Designing a minibinder against a Bradyrhizobium ester cyclase

Our target is an ester cyclase from an unclassified Bradyrhizobium, or possibly one domain of it: MSEDNKSVVGRWFKEFWGNPWNPRIINELATADIVVHYPMHEPKRGRTAVLSFMTEFREAFPDLNFWGVGDLIAEGDYVVGRWEGGGTHTGPAFSDFRLGSIPAASGRKMKFAGTTVLRLQQGRIAEELGQEDALSAMLQLGLIRLPEAIEAQGRPGGPLPSGWNNMPGSPEAGR

Our starting binder is: DAEKFFMKLVKWAKRNPKKADRYFAVMEALFENQEEEAKENGDDPEQRDYFKKIFDALKRYFRR

Predicted complex (target, then binder):
Amino acid sequence: MSEDNKSVVGRWFKEFWGNPWNPRIINELATADIVVHYPMHEPKRGRTAVLSFMTEFREAFPDLNFWGVGDLIAEGDYVVGRWEGGGTHTGPAFSDFRLGSIPAASGRKMKFAGTTVLRLQQGRIAEELGQEDALSAMLQLGLIRLPEAIEAQGRPGGPLPSGWNNMPGSPEAGR
Amino acid sequence: DAEKFFMKLVKWAKRNPKKADRYFAVMEALFENQEEEAKENGDDPEQRDYFKKIFDALKRYFRR
Repeated sequence: MSEDNKSVVGRWFKEFWGNPWNPRIINELATADIVVHYPMHEPKRGRTAVLSFMTEFREAFPDLNFWGVGDLIAEGDYVVGRWEGGGTHTGPAFSDFRLGSIPAASGRKMKFAGTTVLRLQQGRIAEELGQEDALSAMLQLGLIRLPEAIEAQGRPGGPLPSGWNNMPGSPEAGR
Repeated sequence: DAEKFFMKLVKWAKRNPKKADRYFAVMEALFENQEEEAKENGDDPEQRDYFKKIFDALKRYFRR
């Protein structure tokens, strides 16, 4: 039972979220009322909405690809998987992000990771609820920006330890 | 009209072969899913039959 559920999720990640994309797999592996929700997007309900979402996503990011990292974990009707992936925005303007739109062919690349909990119902995915590293994706796509050096501007030294704003390895080196 | 719409899709598909391949795969998935989702979404059976005829004609035109 849980090994069968892992197999379903493995095929789903490979064929629906991977490259090449197999749209037909949704009818085999998803329930008719499937819910897919990643917080960068509004929830998608039903196979039609999920297909429409993935079509638009892959039109905007034609090289879109996600892959599993490490082993799947299963208990009862649930499977949990970690993944990485992304793509390059070389297609049309894309407006499905909750935080805003990116203009056509921005050229921006995103790579990020996440963890997804899937609930299966009779061997088909009924829910796909993810927690992606939206911070990395949104920064890379330009939909959010880090605050300019607020600690370097002499923020009052009250509750914050001075060491927190001096941590080595800041990802935004090279301003 | 249907003929105008069909020829528009043919021209688009010729200009966009990779997108057309994806379109055909998506439409196949949607039509396979059809009865359960169509009832839930309130799809008009006559409108749906119209689009299926156009899709089938496109498949024949491109030998799919």

Every structure and binding effect here is a prediction from computer-built interfaces, not a measurement.

We begin on the binder's second helix, with Arg22 to His and Glu37 to Ala. Modeling suggests that with these swaps the binder loses affinity. Neither this mutant nor the starting design can be placed reliably on the target, so contacts cannot tell us why. The starting design remains the reference, our best design so far.

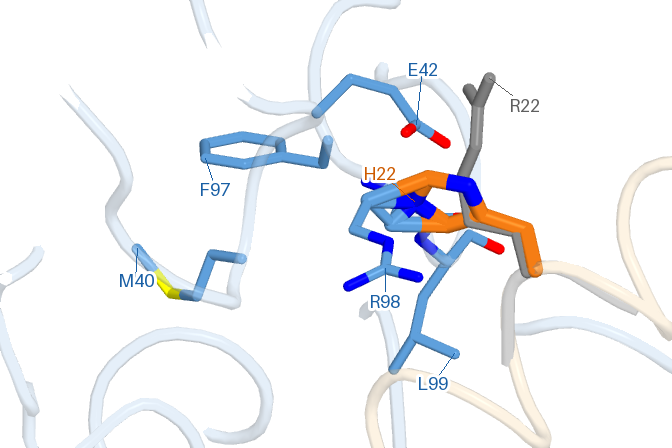
Arg22 to His near the target's Met40, Glu42 and Phe97, with the old binder overlaid on the new pose, the old side chain gray, the new one orange and target residues blue. Only one of the repeated predictions is pictured each time, with dashes for its possible hydrogen bonds; some don't hold up in repeat predictions, and the text doesn't count them.

On the same helix we try Glu32 to Arg and Glu37 to Leu. Versus the reference, this mutant is predicted to bind worse. The helix gives up two acids for a base and a hydrophobic group, but we have no trustworthy interface to explain the result.

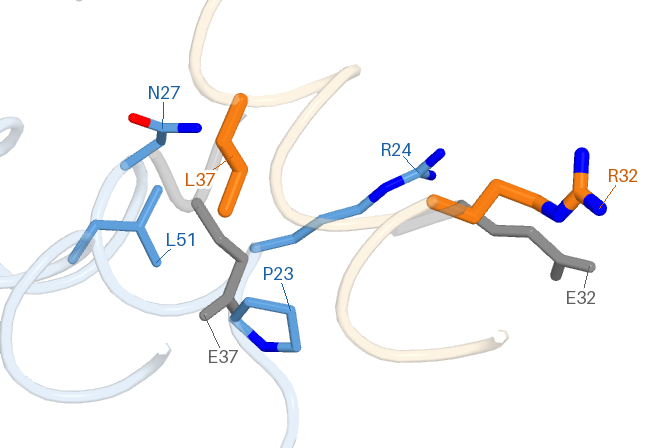
Glu32 to Arg and Glu37 to Leu near the target's Pro23, Arg24, Asn27 and Leu51, with the old binder overlaid.

Now take Arg22 to Met, Glu32 to Ala and Asn33 to Asp. The prediction is a binder likely tighter than the reference, and a definite binding mode appears. Met22 lies against the target's Trp21, a good match of flexible hydrophobic chain and aromatic ring. Asp33 forms a salt bridge with the target's Arg47 and a hydrogen bond to its Thr48, while Ala32 only grazes its Asn27. We cannot divide the credit, and all three swaps go forward.

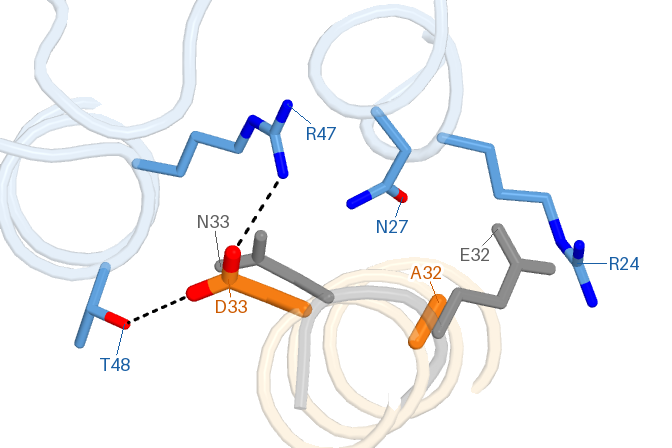
Asn33 to Asp and Glu32 to Ala with the target's Arg24, Asn27, Arg47 and Thr48.

Next come Lys8 to Arg and Ala25 to Ser, and modeling suggests that the binder gains affinity. Arg8, on the first helix, makes no lasting contact. Ser25 rests on the target's Pro23, as the alanine did, but one turn along, the binder's Ala29 now meets the target's Arg24. Perhaps the second helix seats more closely. We keep both swaps.

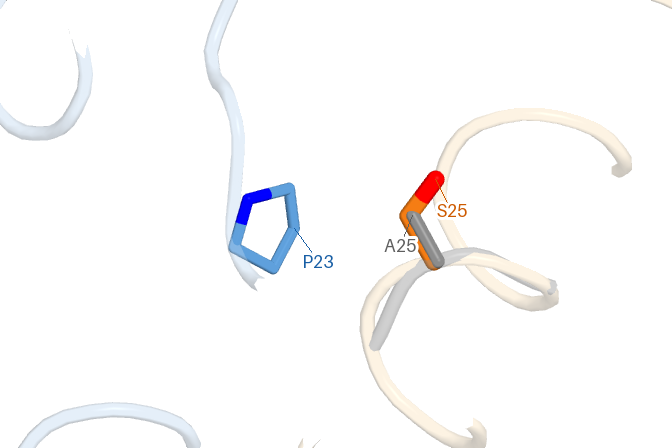
Ala25 to Ser beside the target's Pro23.

We then combine Phe5 to Leu, Glu40 to Arg and Asp44 to Gly. Versus the reference, this mutant is expected to bind better. Arg40, on the second helix, just brushes the target's Ala32, while binder position 5 and loop position 44 have no regular partner before or after. The contacts leave the gain unexplained, and all three swaps join the reference.

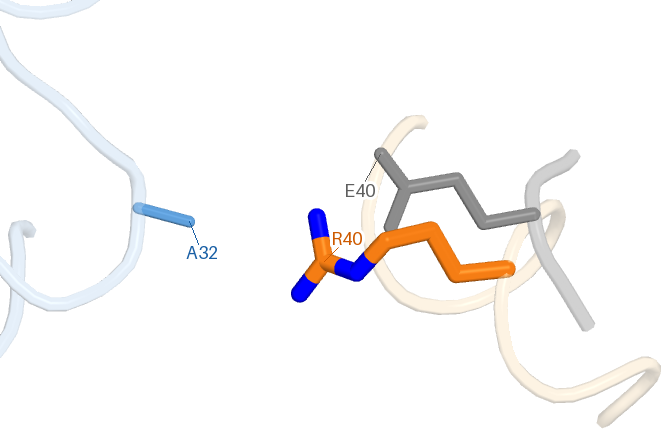
Glu40 to Arg beside the target's Ala32.

Consider Glu28 to Tyr, Leu30 to Phe and Glu36 to Asp. The prediction is a far looser binder, with no dependable placement. In the reference, Glu28 and Glu36 form salt bridges with the target's Arg24 and Arg47 respectively, and Leu30 sits against its Thr48 and Leu51. Removing one acid, shortening another and enlarging the leucine could each do harm.

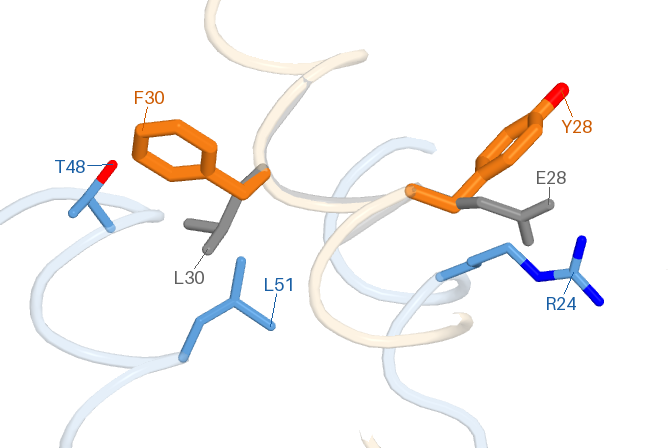
Leu30 to Phe and Glu28 to Tyr with the target's Arg24, Thr48 and Leu51.

With Leu30 to Glu and Asp33 to Asn, modeling suggests that the binder loses a great deal of affinity, and its position becomes uncertain. One swap puts a charge where leucine met the target's hydrophobic Leu51. The other removes the charge that paired with the target's Arg47. Either is a plausible cause.

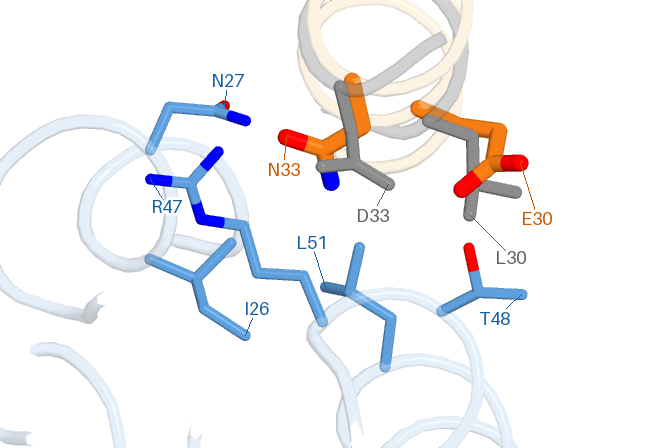
Asp33 to Asn and Leu30 to Glu, laid onto the earlier pose, near the target's Arg47, Thr48 and Leu51.

On the first and third helices, we try Trp12 to Ser and Phe62 to Leu. Versus the reference, this pair is predicted to bind better. Neither aromatic residue had a steady hold on the target, and of their replacements only Ser12 touches it, lightly, at Glu59. Elsewhere, the binder's Leu5 gains the target's Ser52, and the binder's Val26 takes over from Leu30 against the target's Leu51. Binder Tyr23 leaves target Thr55, and binder Asp33 loses its hydrogen bond to target Thr48. Removing bulk may let the helices settle differently. Both swaps are kept.

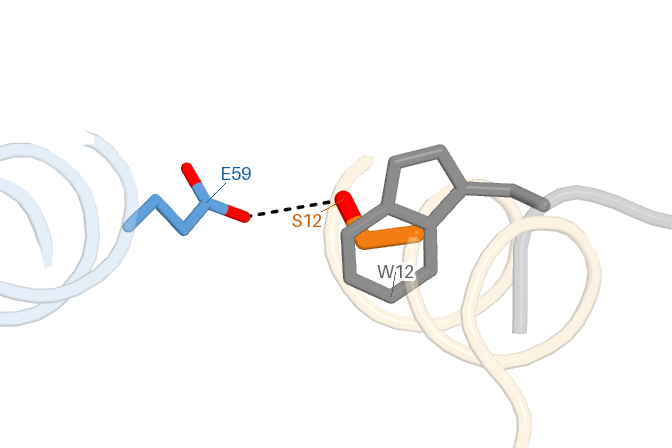
Trp12 to Ser near the target's Glu59, with the old binder overlaid on the new pose.

Now take Met22 to Val and Glu36 to Lys. The computed result is a binder likely looser than the reference. Valine still reaches the target's Trp21. But Glu36 was bridging to the target's Arg47 and Arg124, and lysine puts a positive charge beside those arginines. Repulsion is the natural suspect, though packing also shifts: at the target's Leu51, binder Leu5 replaces Val26, and binder Ala29 leaves target Arg24.

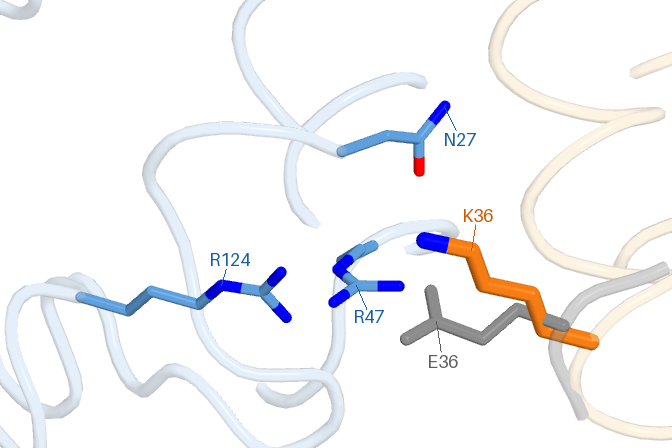
Glu36 to Lys with the target's Asn27, Arg47 and Arg124.

With Glu3 to Leu, Arg8 to His and Glu37 to Lys, modeling suggests that the binder retains its affinity. Arg8 lay against the target's Glu56, whereas His8 leans on its Glu59 and hydrogen bonds to it, perhaps an even trade. Leu3 stays out of the interface, and Lys37 only skims the target's Thr48. The reference stands.

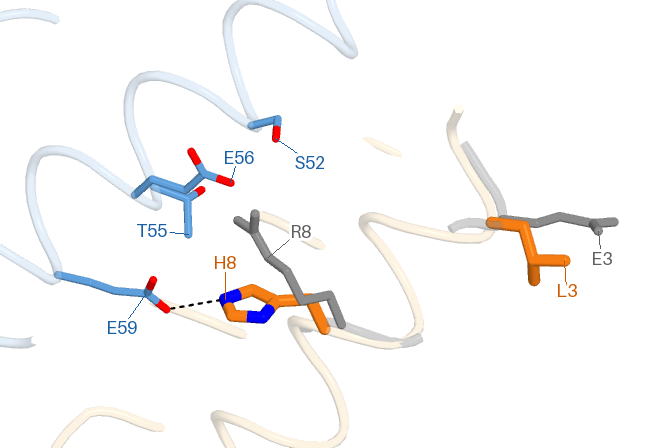
Arg8 to His and Glu3 to Leu with the target's Ser52, Thr55, Glu56 and Glu59.

Next come Tyr23 to His, Ala29 to Trp and Leu30 to Ser. Versus the reference, this mutant is predicted to bind far worse, and it finds no clear seat. Ala29 was tucked among the target's Pro23, Arg24 and Leu51, with a backbone hydrogen bond to its Asn27, so there is probably no room for tryptophan. The other swaps may matter too, since Tyr23 was hydrogen bonded to the target's Glu59 and Leu30 lay against its Thr48.

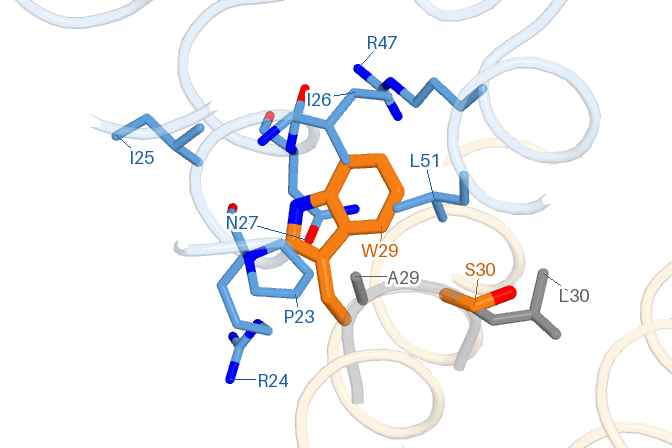
Ala29 to Trp and Leu30 to Ser, laid onto the earlier pose, near the target's Pro23, Arg24, Asn27 and Leu51.

For Leu5 to Tyr with Tyr23 to Gln, the prediction is a binder likely much looser than the reference. Tyr5 keeps the target's Ser52 but loses its Thr48. Gln23 still hydrogen bonds to the target's Glu59, without the packing the ring supplied, and binder Val26 comes off target Leu51. Preserving the hydrogen bond seems insufficient when the surrounding fit is lost.

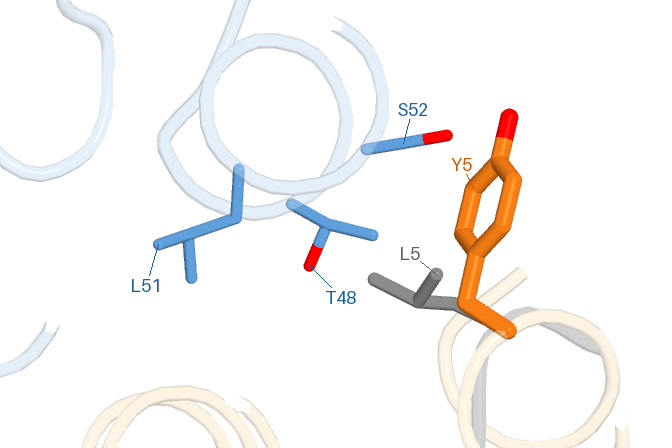
Leu5 to Tyr with the target's Thr48, Leu51 and Ser52.

With Leu30 to Tyr and Asp33 to Phe, modeling suggests a large loss of affinity. Phe33 spreads over the target's Asn27, Arg47, Thr48 and Leu51, but cannot form the aspartate's salt bridge. Tyr30 makes only glancing contact where leucine sat against the target's Thr48. Touching more residues apparently does not repay the lost charge pair and leucine packing.

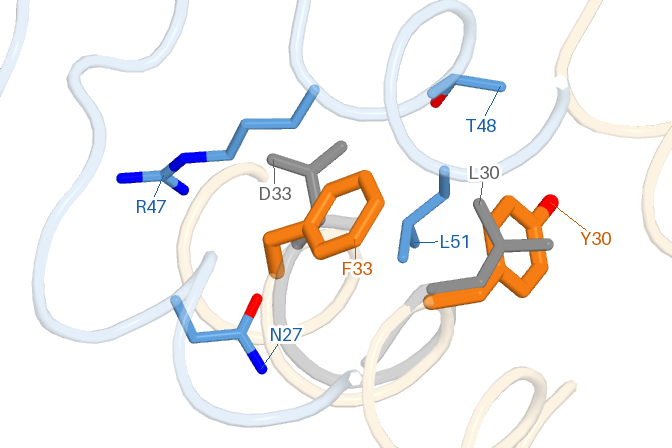
Asp33 to Phe and Leu30 to Tyr with the target's Asn27, Arg47, Thr48 and Leu51.

We then combine Asp1 to Gln, Tyr23 to Phe and Glu36 to Tyr. Versus the reference, this mutant is expected to bind worse. Binder position 1 grazes the target's Thr48 either way. Phe23 still leans on the target's Glu59 but lacks the hydroxyl to hydrogen bond, and Tyr36 trades the salt bridges for contact with the target's Ala32. These losses seem to outweigh binder Leu5 reaching target Leu51 and binder Asp33 regaining its hydrogen bond to target Thr48.

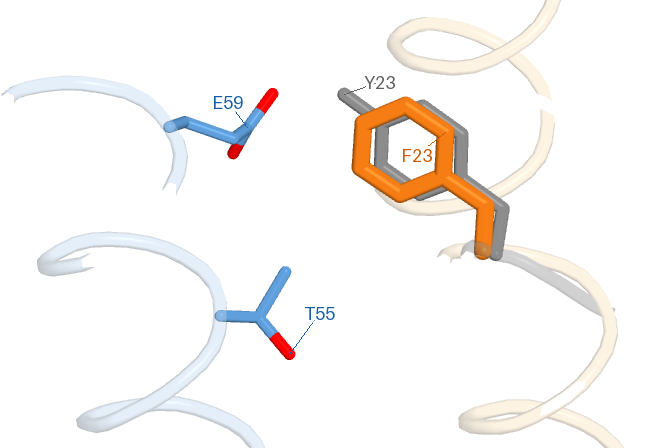
Tyr23 to Phe with the target's Thr55 and Glu59.

Consider Arg8 to Gln and Tyr23 to Glu. The prediction is a far looser binder that cannot be placed with confidence. The old residues faced the target's Glu56 and Glu59. We have removed a positive charge and a ring from beside that acidic patch and added an acid, so repulsion probably contributes.

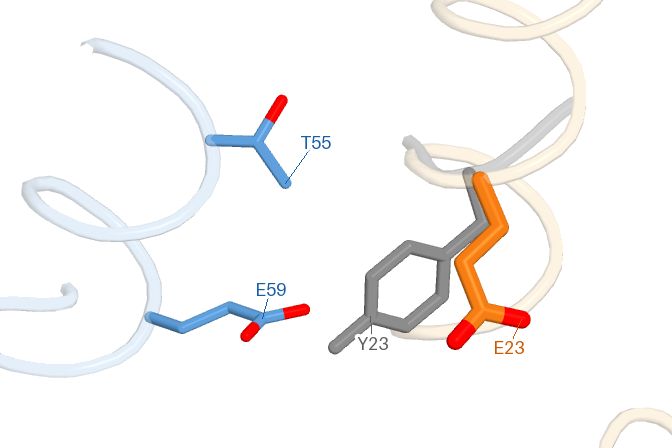
Tyr23 to Glu with the target's Thr55 and Glu59.

With Arg8 to Tyr and Met22 to Ile, modeling suggests that the binder keeps about the same affinity. Tyr8 exchanges the target's Glu56 for packing and a hydrogen bond at its Glu59, as histidine did. Ile22 holds the target's Trp21 and adds its Pro23, which the binder's Ala29 gives up. Both positions seem to allow some variety, and the reference is unchanged.

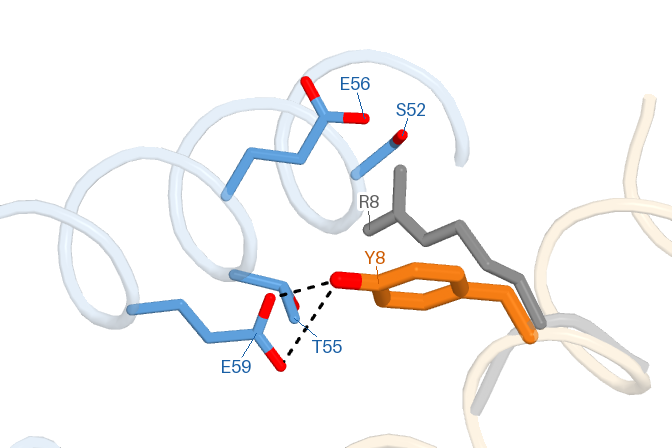
Arg8 to Tyr with the target's Ser52, Thr55, Glu56 and Glu59.

Now we try Glu3 to Leu alone. Versus the reference, it is predicted to bind about equally well. Neither side chain at this first-helix position engages the target, which fits the result, and we leave the swap behind.

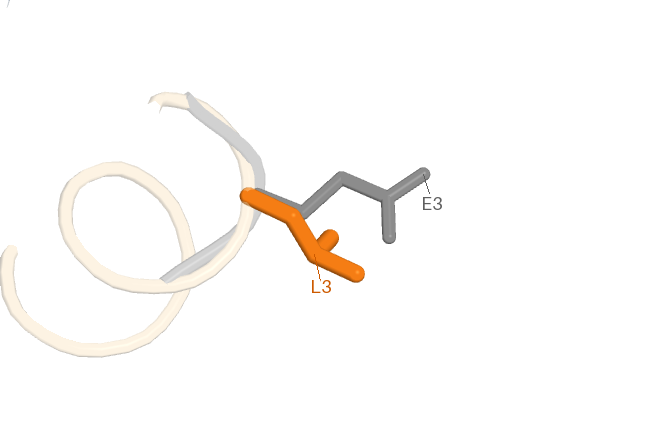
Glu3 to Leu, with no target residue close enough to draw.

For Phe31 to Ile, on the second helix, the prediction is a binder likely far tighter than the reference. This swap stands alone, so it earns the credit, yet neither residue makes steady contact with the target. Instead, the binder's Leu5 and Leu30 both close onto the target's Leu51. We can infer that the smaller, branched side chain lets the binder's helices repack and present those leucines better. The swap goes forward.

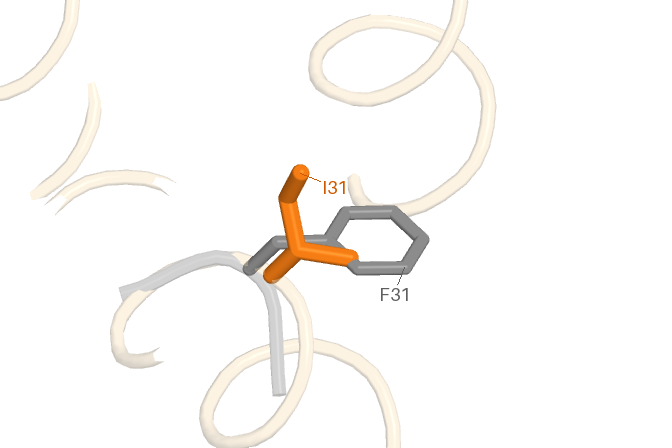
Phe31 to Ile, with no target residue close enough to draw.

With Lys59 to Arg, on the binder's third helix, modeling suggests that the binder retains its affinity. The charge is conserved, and neither residue has a lasting partner on the target. We stay with the reference.

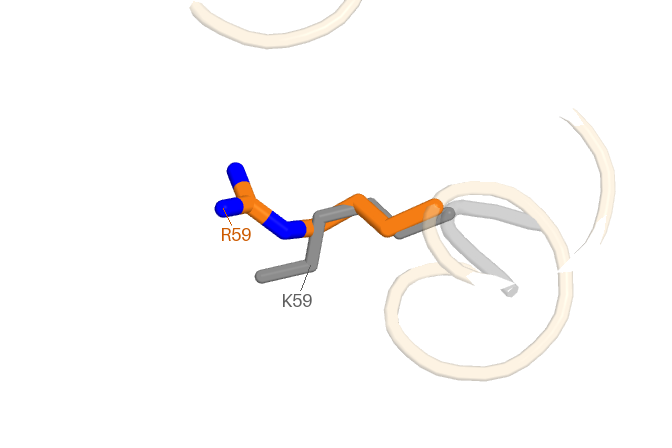
Binder Lys59 to Arg, with no target residue close enough to draw.

Our best design therefore carries Phe5 to Leu, Lys8 to Arg, Trp12 to Ser, Arg22 to Met, Ala25 to Ser, Phe31 to Ile, Glu32 to Ala, Asn33 to Asp, Glu40 to Arg, Asp44 to Gly and Phe62 to Leu. It has a confidently modeled interface and is predicted to bind far better than the start.

Its sequence is: DAEKLFMRLVKSAKRNPKKADMYFSVMEALIADQEEEAKRNGDGPEQRDYFKKIFDALKRYLRR

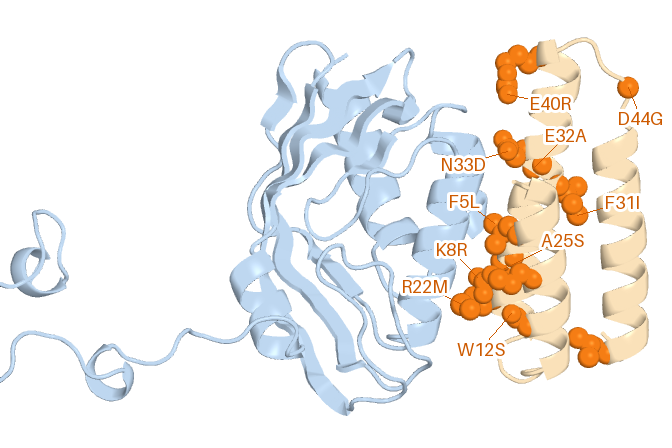
The whole final complex, with the target pale blue, the binder pale orange and side chains that differ from the start as orange spheres.

So what does this target want? The predictions favor a binder whose second helix offers acids to the target's arginines: Glu28 for its Arg24, Asp33 for its Arg47, and Glu36 for its Arg47 and Arg124. They favor moderately sized hydrophobic groups, the binder's Leu5, Val26 and Leu30, around the target's Leu51, and methionine or isoleucine at binder position 22 against the target's Trp21. Small residues, the binder's Ser25 and Ala29, suit the close approach to the target's Pro23. The target's Glu59 is served by the ring and hydroxyl of binder Tyr23 and, in the best design, by a salt bridge from binder Arg8, where histidine or tyrosine also seems acceptable.

The predictions disfavor an acid at binder position 23, loss of the acid at 33 or 36, a bulky group at 29, and polar or aromatic replacements at 30, though each warning comes from swaps made in combination. They also reward looking beyond the contact surface, since isoleucine in place of phenylalanine at binder position 31 brings a large predicted gain with no steady target contact of its own.